# Shaping a nanobody for a surface of mixed chemistry

This site on bis(5'-nucleosyl)-tetraphosphatase [asymmetrical], from Pancrustacea, mixes charged and polar side chains with leucines and phenylalanines. A binder has to cover greasy surface while offering each polar group it buries a substitute for water. All structures and binding outcomes here are computed predictions, not experimental measurements.

Target sequence: MAGCEVVKAAGFVIFRRQPALEYLLMQASYGIHHWTPPKGHVEQGEDLLQTAYRETEEEAGLSKNDLLLTNYSETINYEVNSKPKAVTYYLAELSDGASIKLSNEHQDYKWANLEDACKLVNFPEMQKVLRNCDTFLLSKK

Starting nanobody: QVQLQESGGGLVQPGGSLRLSCAASGSISSFYSLGWYRQPPGKQREWVATILSDGETRYADSVKGRFAISRDNAKNTVYLQMNDLKPEDTAVYYCNAKSVYTYSWGQGTQVTVSS

Numbering runs sequentially along each chain, without an antibody scheme. Every change is made to the nanobody, and each design is compared with the parent sequence, the best so far.

## Design 1: S99G + Y101L

In CDR3, S99 only grazes target K140, and Y101 has no consistent partner. After S99G + Y101L, the predicted interface is more stable, and the pair enters the parent sequence.

G99 makes no lasting contact, but L101 settles against target T70, F136 and K140. Binder Y103 gains contact with target E93, while binder K98 loses its salt bridge to it, and binder V100 loses contacts too. The leucine's fit may explain the gain, though glycine could also help by letting the loop bend.

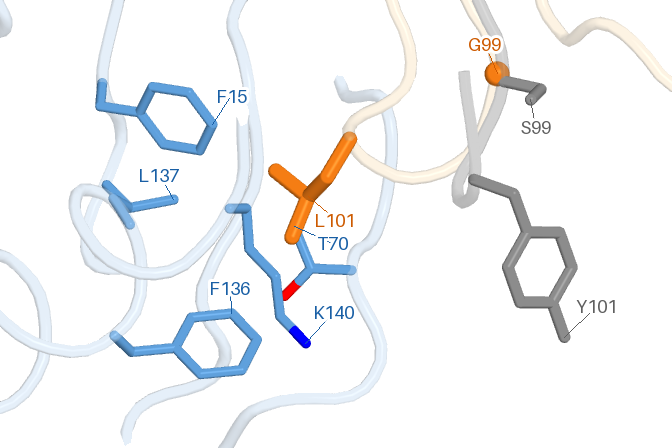
S99G + Y101L near target F15, T70, F136, L137 and K140, with the old binder laid onto the new pose, old side chains gray, new ones orange and target residues blue. Throughout, dashed lines are the polar contacts of just the one model drawn; only those that persist from model to model count as bonds in the text.

## Design 2: R58G

R58 in CDR2 forms a salt bridge with target D66, hydrogen-bonds to the backbone of D96 and rests against G97. With R58G, modelled binding drops sharply.

No reliable bound arrangement emerges. Glycine has no side chain, so the likely cost is the positive charge that complemented this acidic patch.

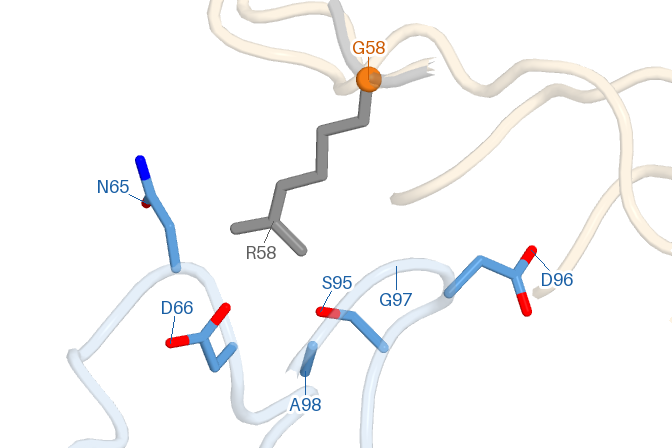
R58G laid onto the earlier design's pose, beside target N65, D66, S95, D96 and G97.

## Design 3: Y32E + Y103D

Y32 in CDR1 lies against target L68, while Y103 in CDR3 touches and hydrogen-bonds to target R17 and E93. If both become acidic, binding is expected to be far poorer.

The complex is too uncertain for its contacts to be read. Either change could be responsible, since one puts charge beside a leucine and the other brings an acid near a glutamate.

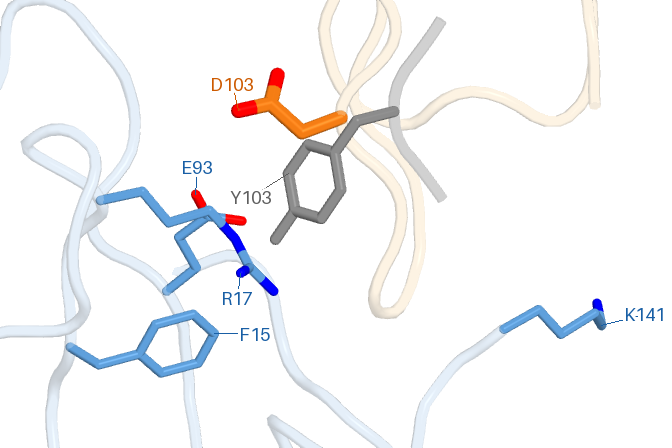
Y103D with target F15, R17, E93 and K141.

## Design 4: R58K

This change keeps a positive charge where the arginine meets target D66, D96 and G97. Against the parent sequence, the variant's predicted hold is much looser.

The nanobody cannot be placed with confidence. Charge alone seems insufficient, perhaps because lysine lacks arginine's reach and broad, hydrogen-bonding tip.

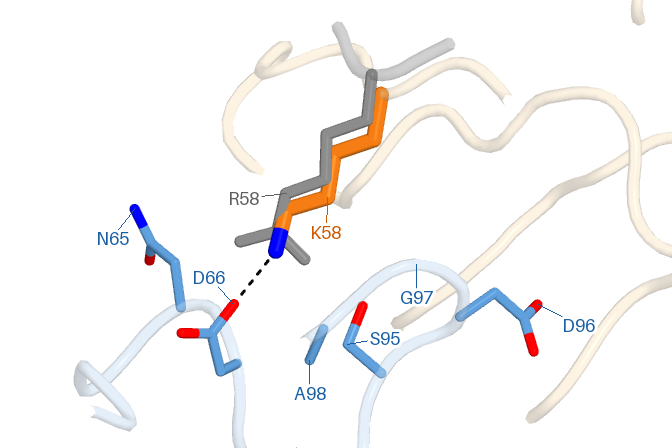
R58K beside target N65, D66, S95 and D96.

## Design 5: L101M

L101 sits against target T70, F136 and K140. The model says that methionine here weakens the interface.

M101 keeps target F136 and K140 but trades T70 for N71. Binder K98 regains its salt bridge to target E93, while binder Y103 loses its hydrogen bond to target R17. The longer, more flexible side chain may seat CDR3 less well.

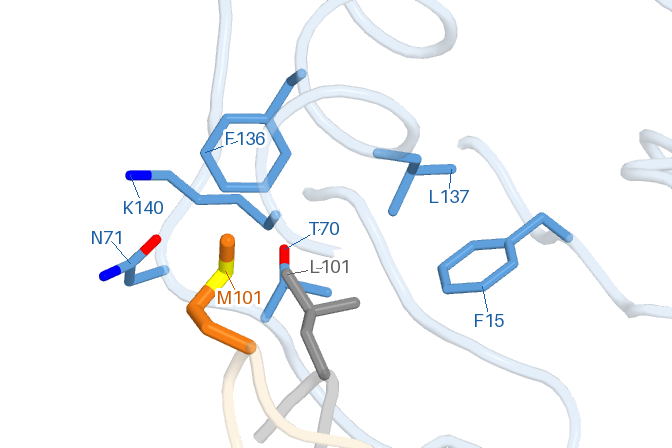
L101M among target T70, N71, F136 and K140.

## Design 6: Y32L

Leucine replaces the CDR1 tyrosine that leans on target L68. Predicted affinity improves, and Y32L is carried forward.

L32 touches the same residue, so the contacts do not explain the gain. A compact hydrocarbon may simply fit the target's leucine better than a bulky ring with a hydroxyl.

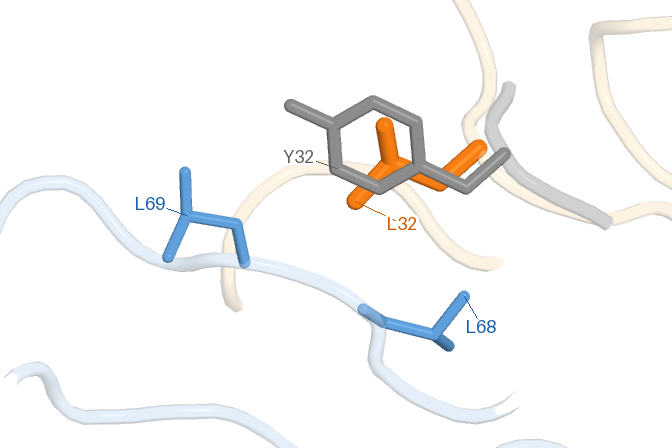
Y32L next to target L68 and L69.

## Design 7: E56I

E56 in CDR2 hydrogen-bonds to target N65. After E56I, the computed interface is less stable.

I56 still touches that asparagine, but its side chain cannot accept a hydrogen bond, which is a plausible cause. Elsewhere, binder T50 and R58 lose hydrogen bonds to target D96, and binder S33 meets target L68.

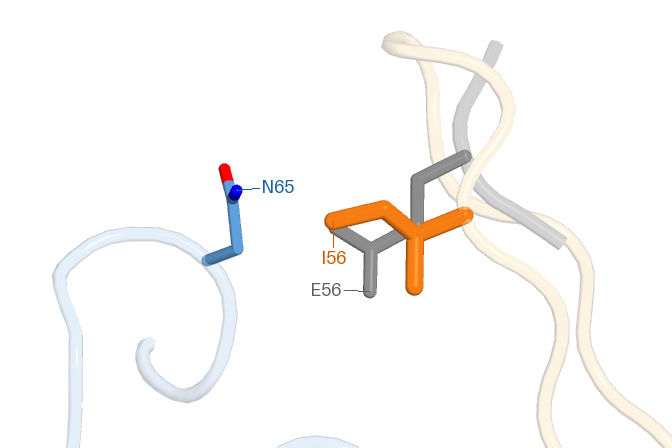
E56I facing target N65.

## Design 8: E56I + Y103W

E56 bonds to target N65, and Y103 to target R17 and E93. With isoleucine and tryptophan in their places, modelled binding falls steeply.

I56 hardly reaches target N65, and W103 lies against target R17 without the tyrosine's hydrogen bonds. Binder D54 also loses its bond to target N65. Polar losses in both loops probably compound.

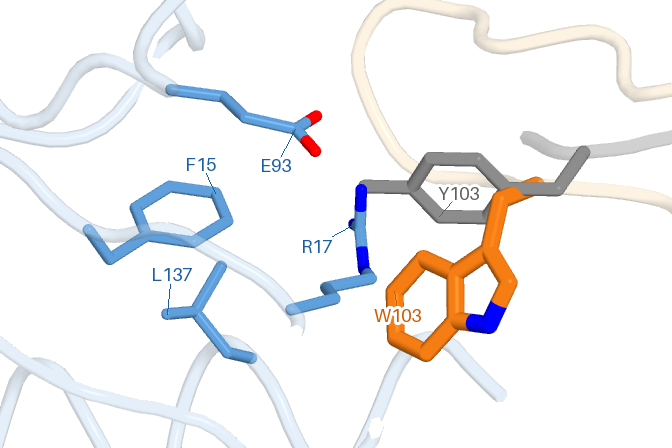
Y103W with target F15, R17, E93 and L137.

## Design 9: R58K

R58K returns on the parent sequence carrying L32, where the arginine pairs with target D66 and hydrogen-bonds to S95 and the backbones of N65 and D96. The variant's computed grip is far looser.

K58 keeps these interactions except the bond to the target's N65 backbone. Binder D54 loses its own bond to that residue, and binder L101 leaves target T70. Arginine's broader tip may help position the whole nanobody.

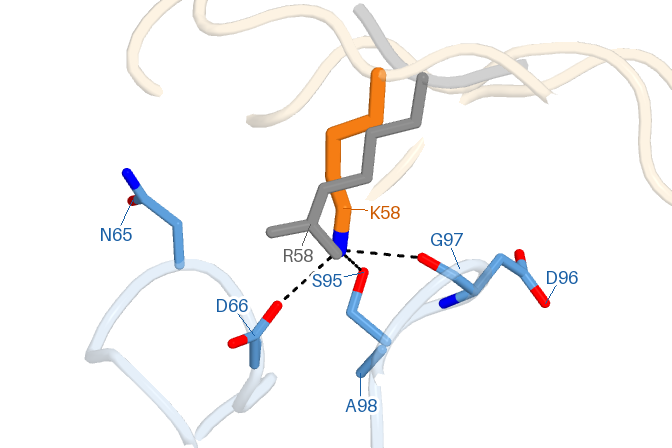
R58K with target N65, D66 and the loop from S95 to A98.

## Design 10: E56I + L101Y

E56 bonds to target N65, while L101 now nestles among target F15, T70, F136, L137 and K140. The model says that changing both greatly weakens the interface.

I56 touches target N65 without bonding, and Y101 leaves the leucine's patch to hydrogen-bond with target N71. The loss exceeds that of E56I alone, suggesting that the large ring adds a cost.

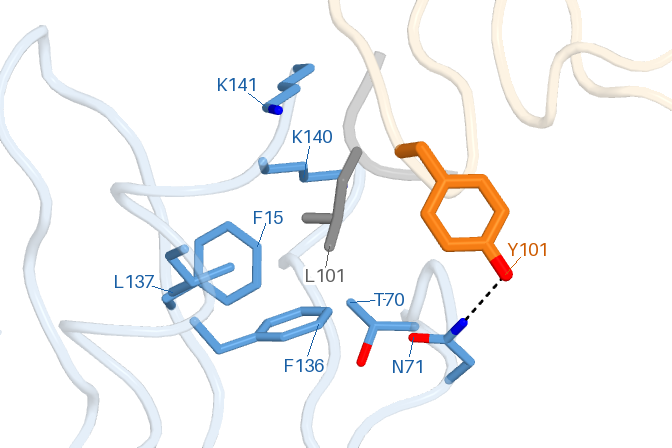
L101Y among target F15, T70, N71, F136 and L137.

## Design 11: Y103W

Here tryptophan alone replaces the tyrosine spanning target R17 and E93. Predicted affinity worsens.

W103 contacts target F15, R17 and K141 and hydrogen-bonds to E93, but no longer to R17. The extra surface apparently cannot make up for tyrosine's hydroxyl, which both donates and accepts hydrogen bonds, whereas tryptophan's ring NH only donates.

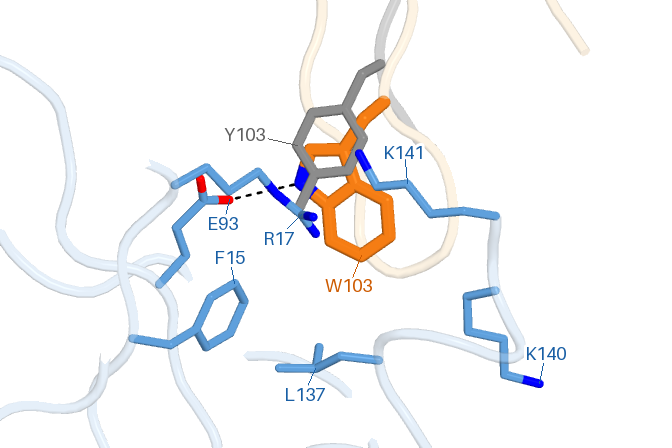
Y103W beside target F15, R17, E93 and K141.

## Design 12: L101E

This change puts an acid where leucine touches target F15, T70, F136, L137 and K140. The modelled interface is about as stable as before, and the parent sequence keeps L101.

E101 gives up that patch and hydrogen-bonds to target N71, while binder V100 and S33 gain contact with target N71 and L68, respectively. These gains may offset the loss, so a greasy side chain is apparently not essential here.

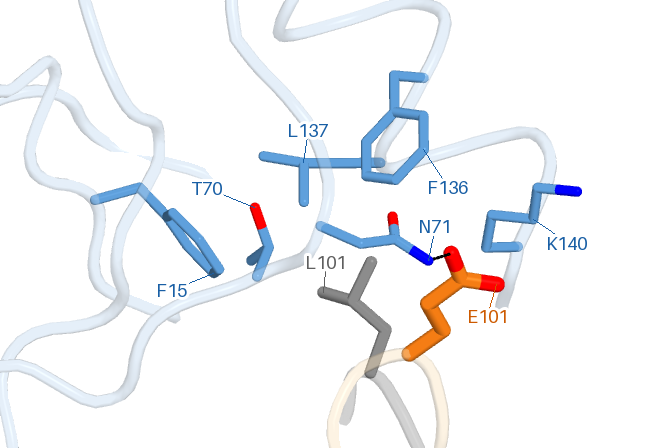
L101E near target F15, T70, N71, F136 and K140.

## Design 13: R58K + Y103W

R58 engages target N65, D66, S95 and D96, and Y103 engages target R17 and E93. With both replaced, computed binding drops sharply.

K58 misses the target's N65 backbone, and W103 merely rests on target R17. Binder T50 and D54 lose hydrogen bonds as well. Each change is unfavorable alone, and neither appears to rescue the other.

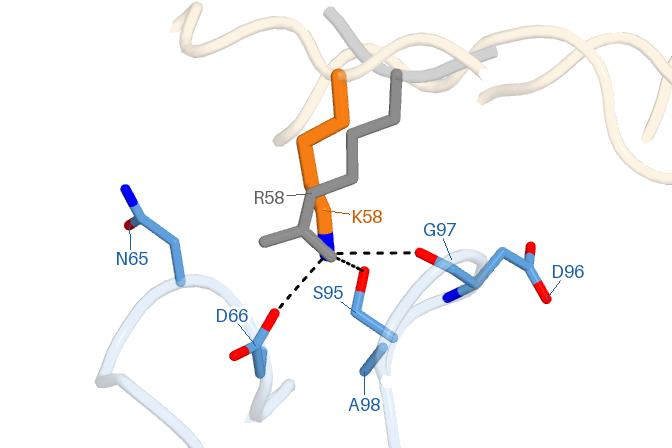
R58K facing target N65, D66, S95 and D96.

## Design 14: V100L + L101Y

In CDR3, V100 skims target L69, T70 and N71, while L101 covers the patch around target F136. If both are enlarged, binding is expected to be poorer.

L100 presses against target T70 and N71 and makes a backbone hydrogen bond to K140. Y101 touches only target N71 and K140. A poor fit for tyrosine would agree with earlier designs, but this pair does not isolate it.

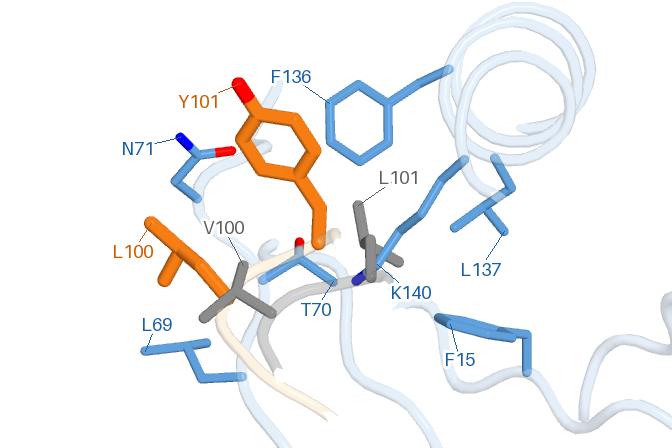
V100L + L101Y with target L69, T70, N71, F136 and K140.

## Design 15: E56I + V100G

E56 bonds to target N65, and V100 lightly brushes target L69, T70 and N71. Relative to the parent sequence, this variant's predicted hold is much looser.

Both new residues make only glancing contact, and binder T50 and R58 lose hydrogen bonds to target D96, as with E56I alone. The contacts leave the larger penalty unclear, though glycine may make CDR3 too floppy.

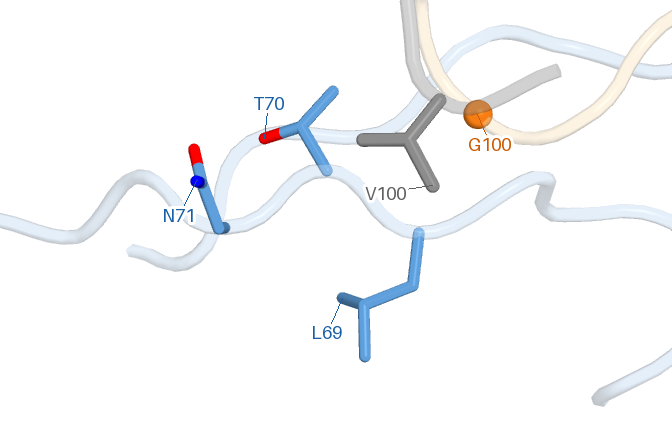
V100G beside target L69, T70 and N71.

## Design 16: D54Q + Y103M

D54 in CDR2 hydrogen-bonds to target N65, and Y103 to target R17 and E93. According to the model, this pair of changes weakens the interface severely.

Q54 preserves its bond, whereas M103 only touches target R17. That points toward the missing tyrosine, although removing the charge at position 54 could contribute.

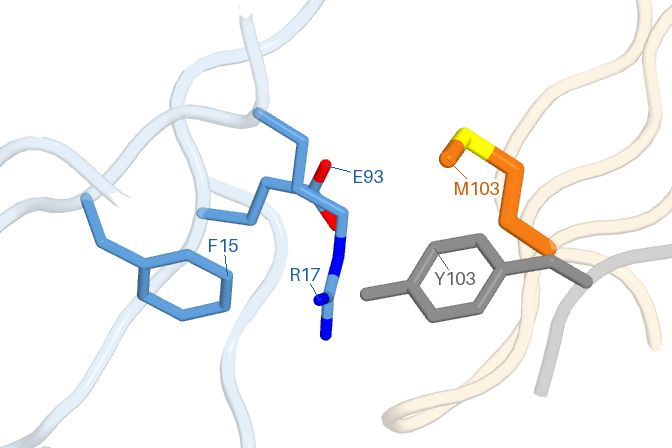
Y103M with target F15, R17 and E93.

## Design 17: L52F

L52 in CDR2 rests against target N65. The model says that phenylalanine here strengthens the interface, and L52F is kept.

F52 spans target N65 and S95, and framework Y37 of the binder settles against target D96. Binder T50 and R58 lose their hydrogen bonds to that aspartate, so those seem dispensable. The broad ring probably helps by covering more surface.

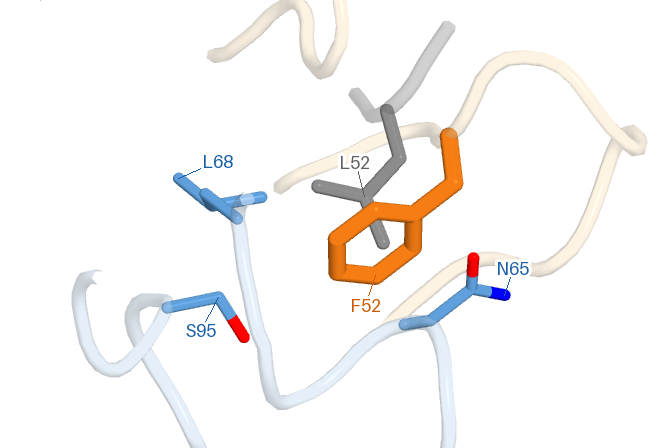
L52F beside target N65, L68 and S95.

## What this target wants from a binder

The best design combines Y32L + L52F + S99G + Y101L. It is predicted to bind far better than the starting nanobody, and its interface is modelled with confidence.

Final sequence: QVQLQESGGGLVQPGGSLRLSCAASGSISSFLSLGWYRQPPGKQREWVATIFSDGETRYADSVKGRFAISRDNAKNTVYLQMNDLKPEDTAVYYCNAKGVLTYSWGQGTQVTVSS

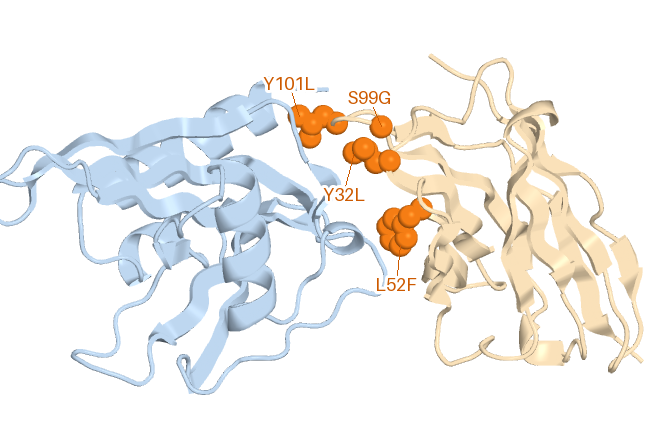
The final complex, with the target pale blue, the binder pale orange and side chains that differ from the start as orange spheres.

The predictions favor specific polar anchors on the binder: arginine at 58 for target D66, tyrosine at 103 for target R17 and E93, and hydrogen-bonding side chains at 54 and 56 for target N65. Binder Y37, W47 and K98 gather around target D96, though they were never varied.

Around these anchors, the predictions favor fitted nonpolar side chains: leucine at 32 against target L68, and phenylalanine at 52 across target N65 and S95. Leucine at 101, introduced with glycine at 99, suits the patch around target F136, although glutamate does about as well through different contacts.

The predictions argue against lysine or glycine at 58, isoleucine at 56, tryptophan at 103, and methionine or probably tyrosine at 101. Even a swap that preserves charge or aromatic character can give up a hydrogen bond that this surface appears to reward.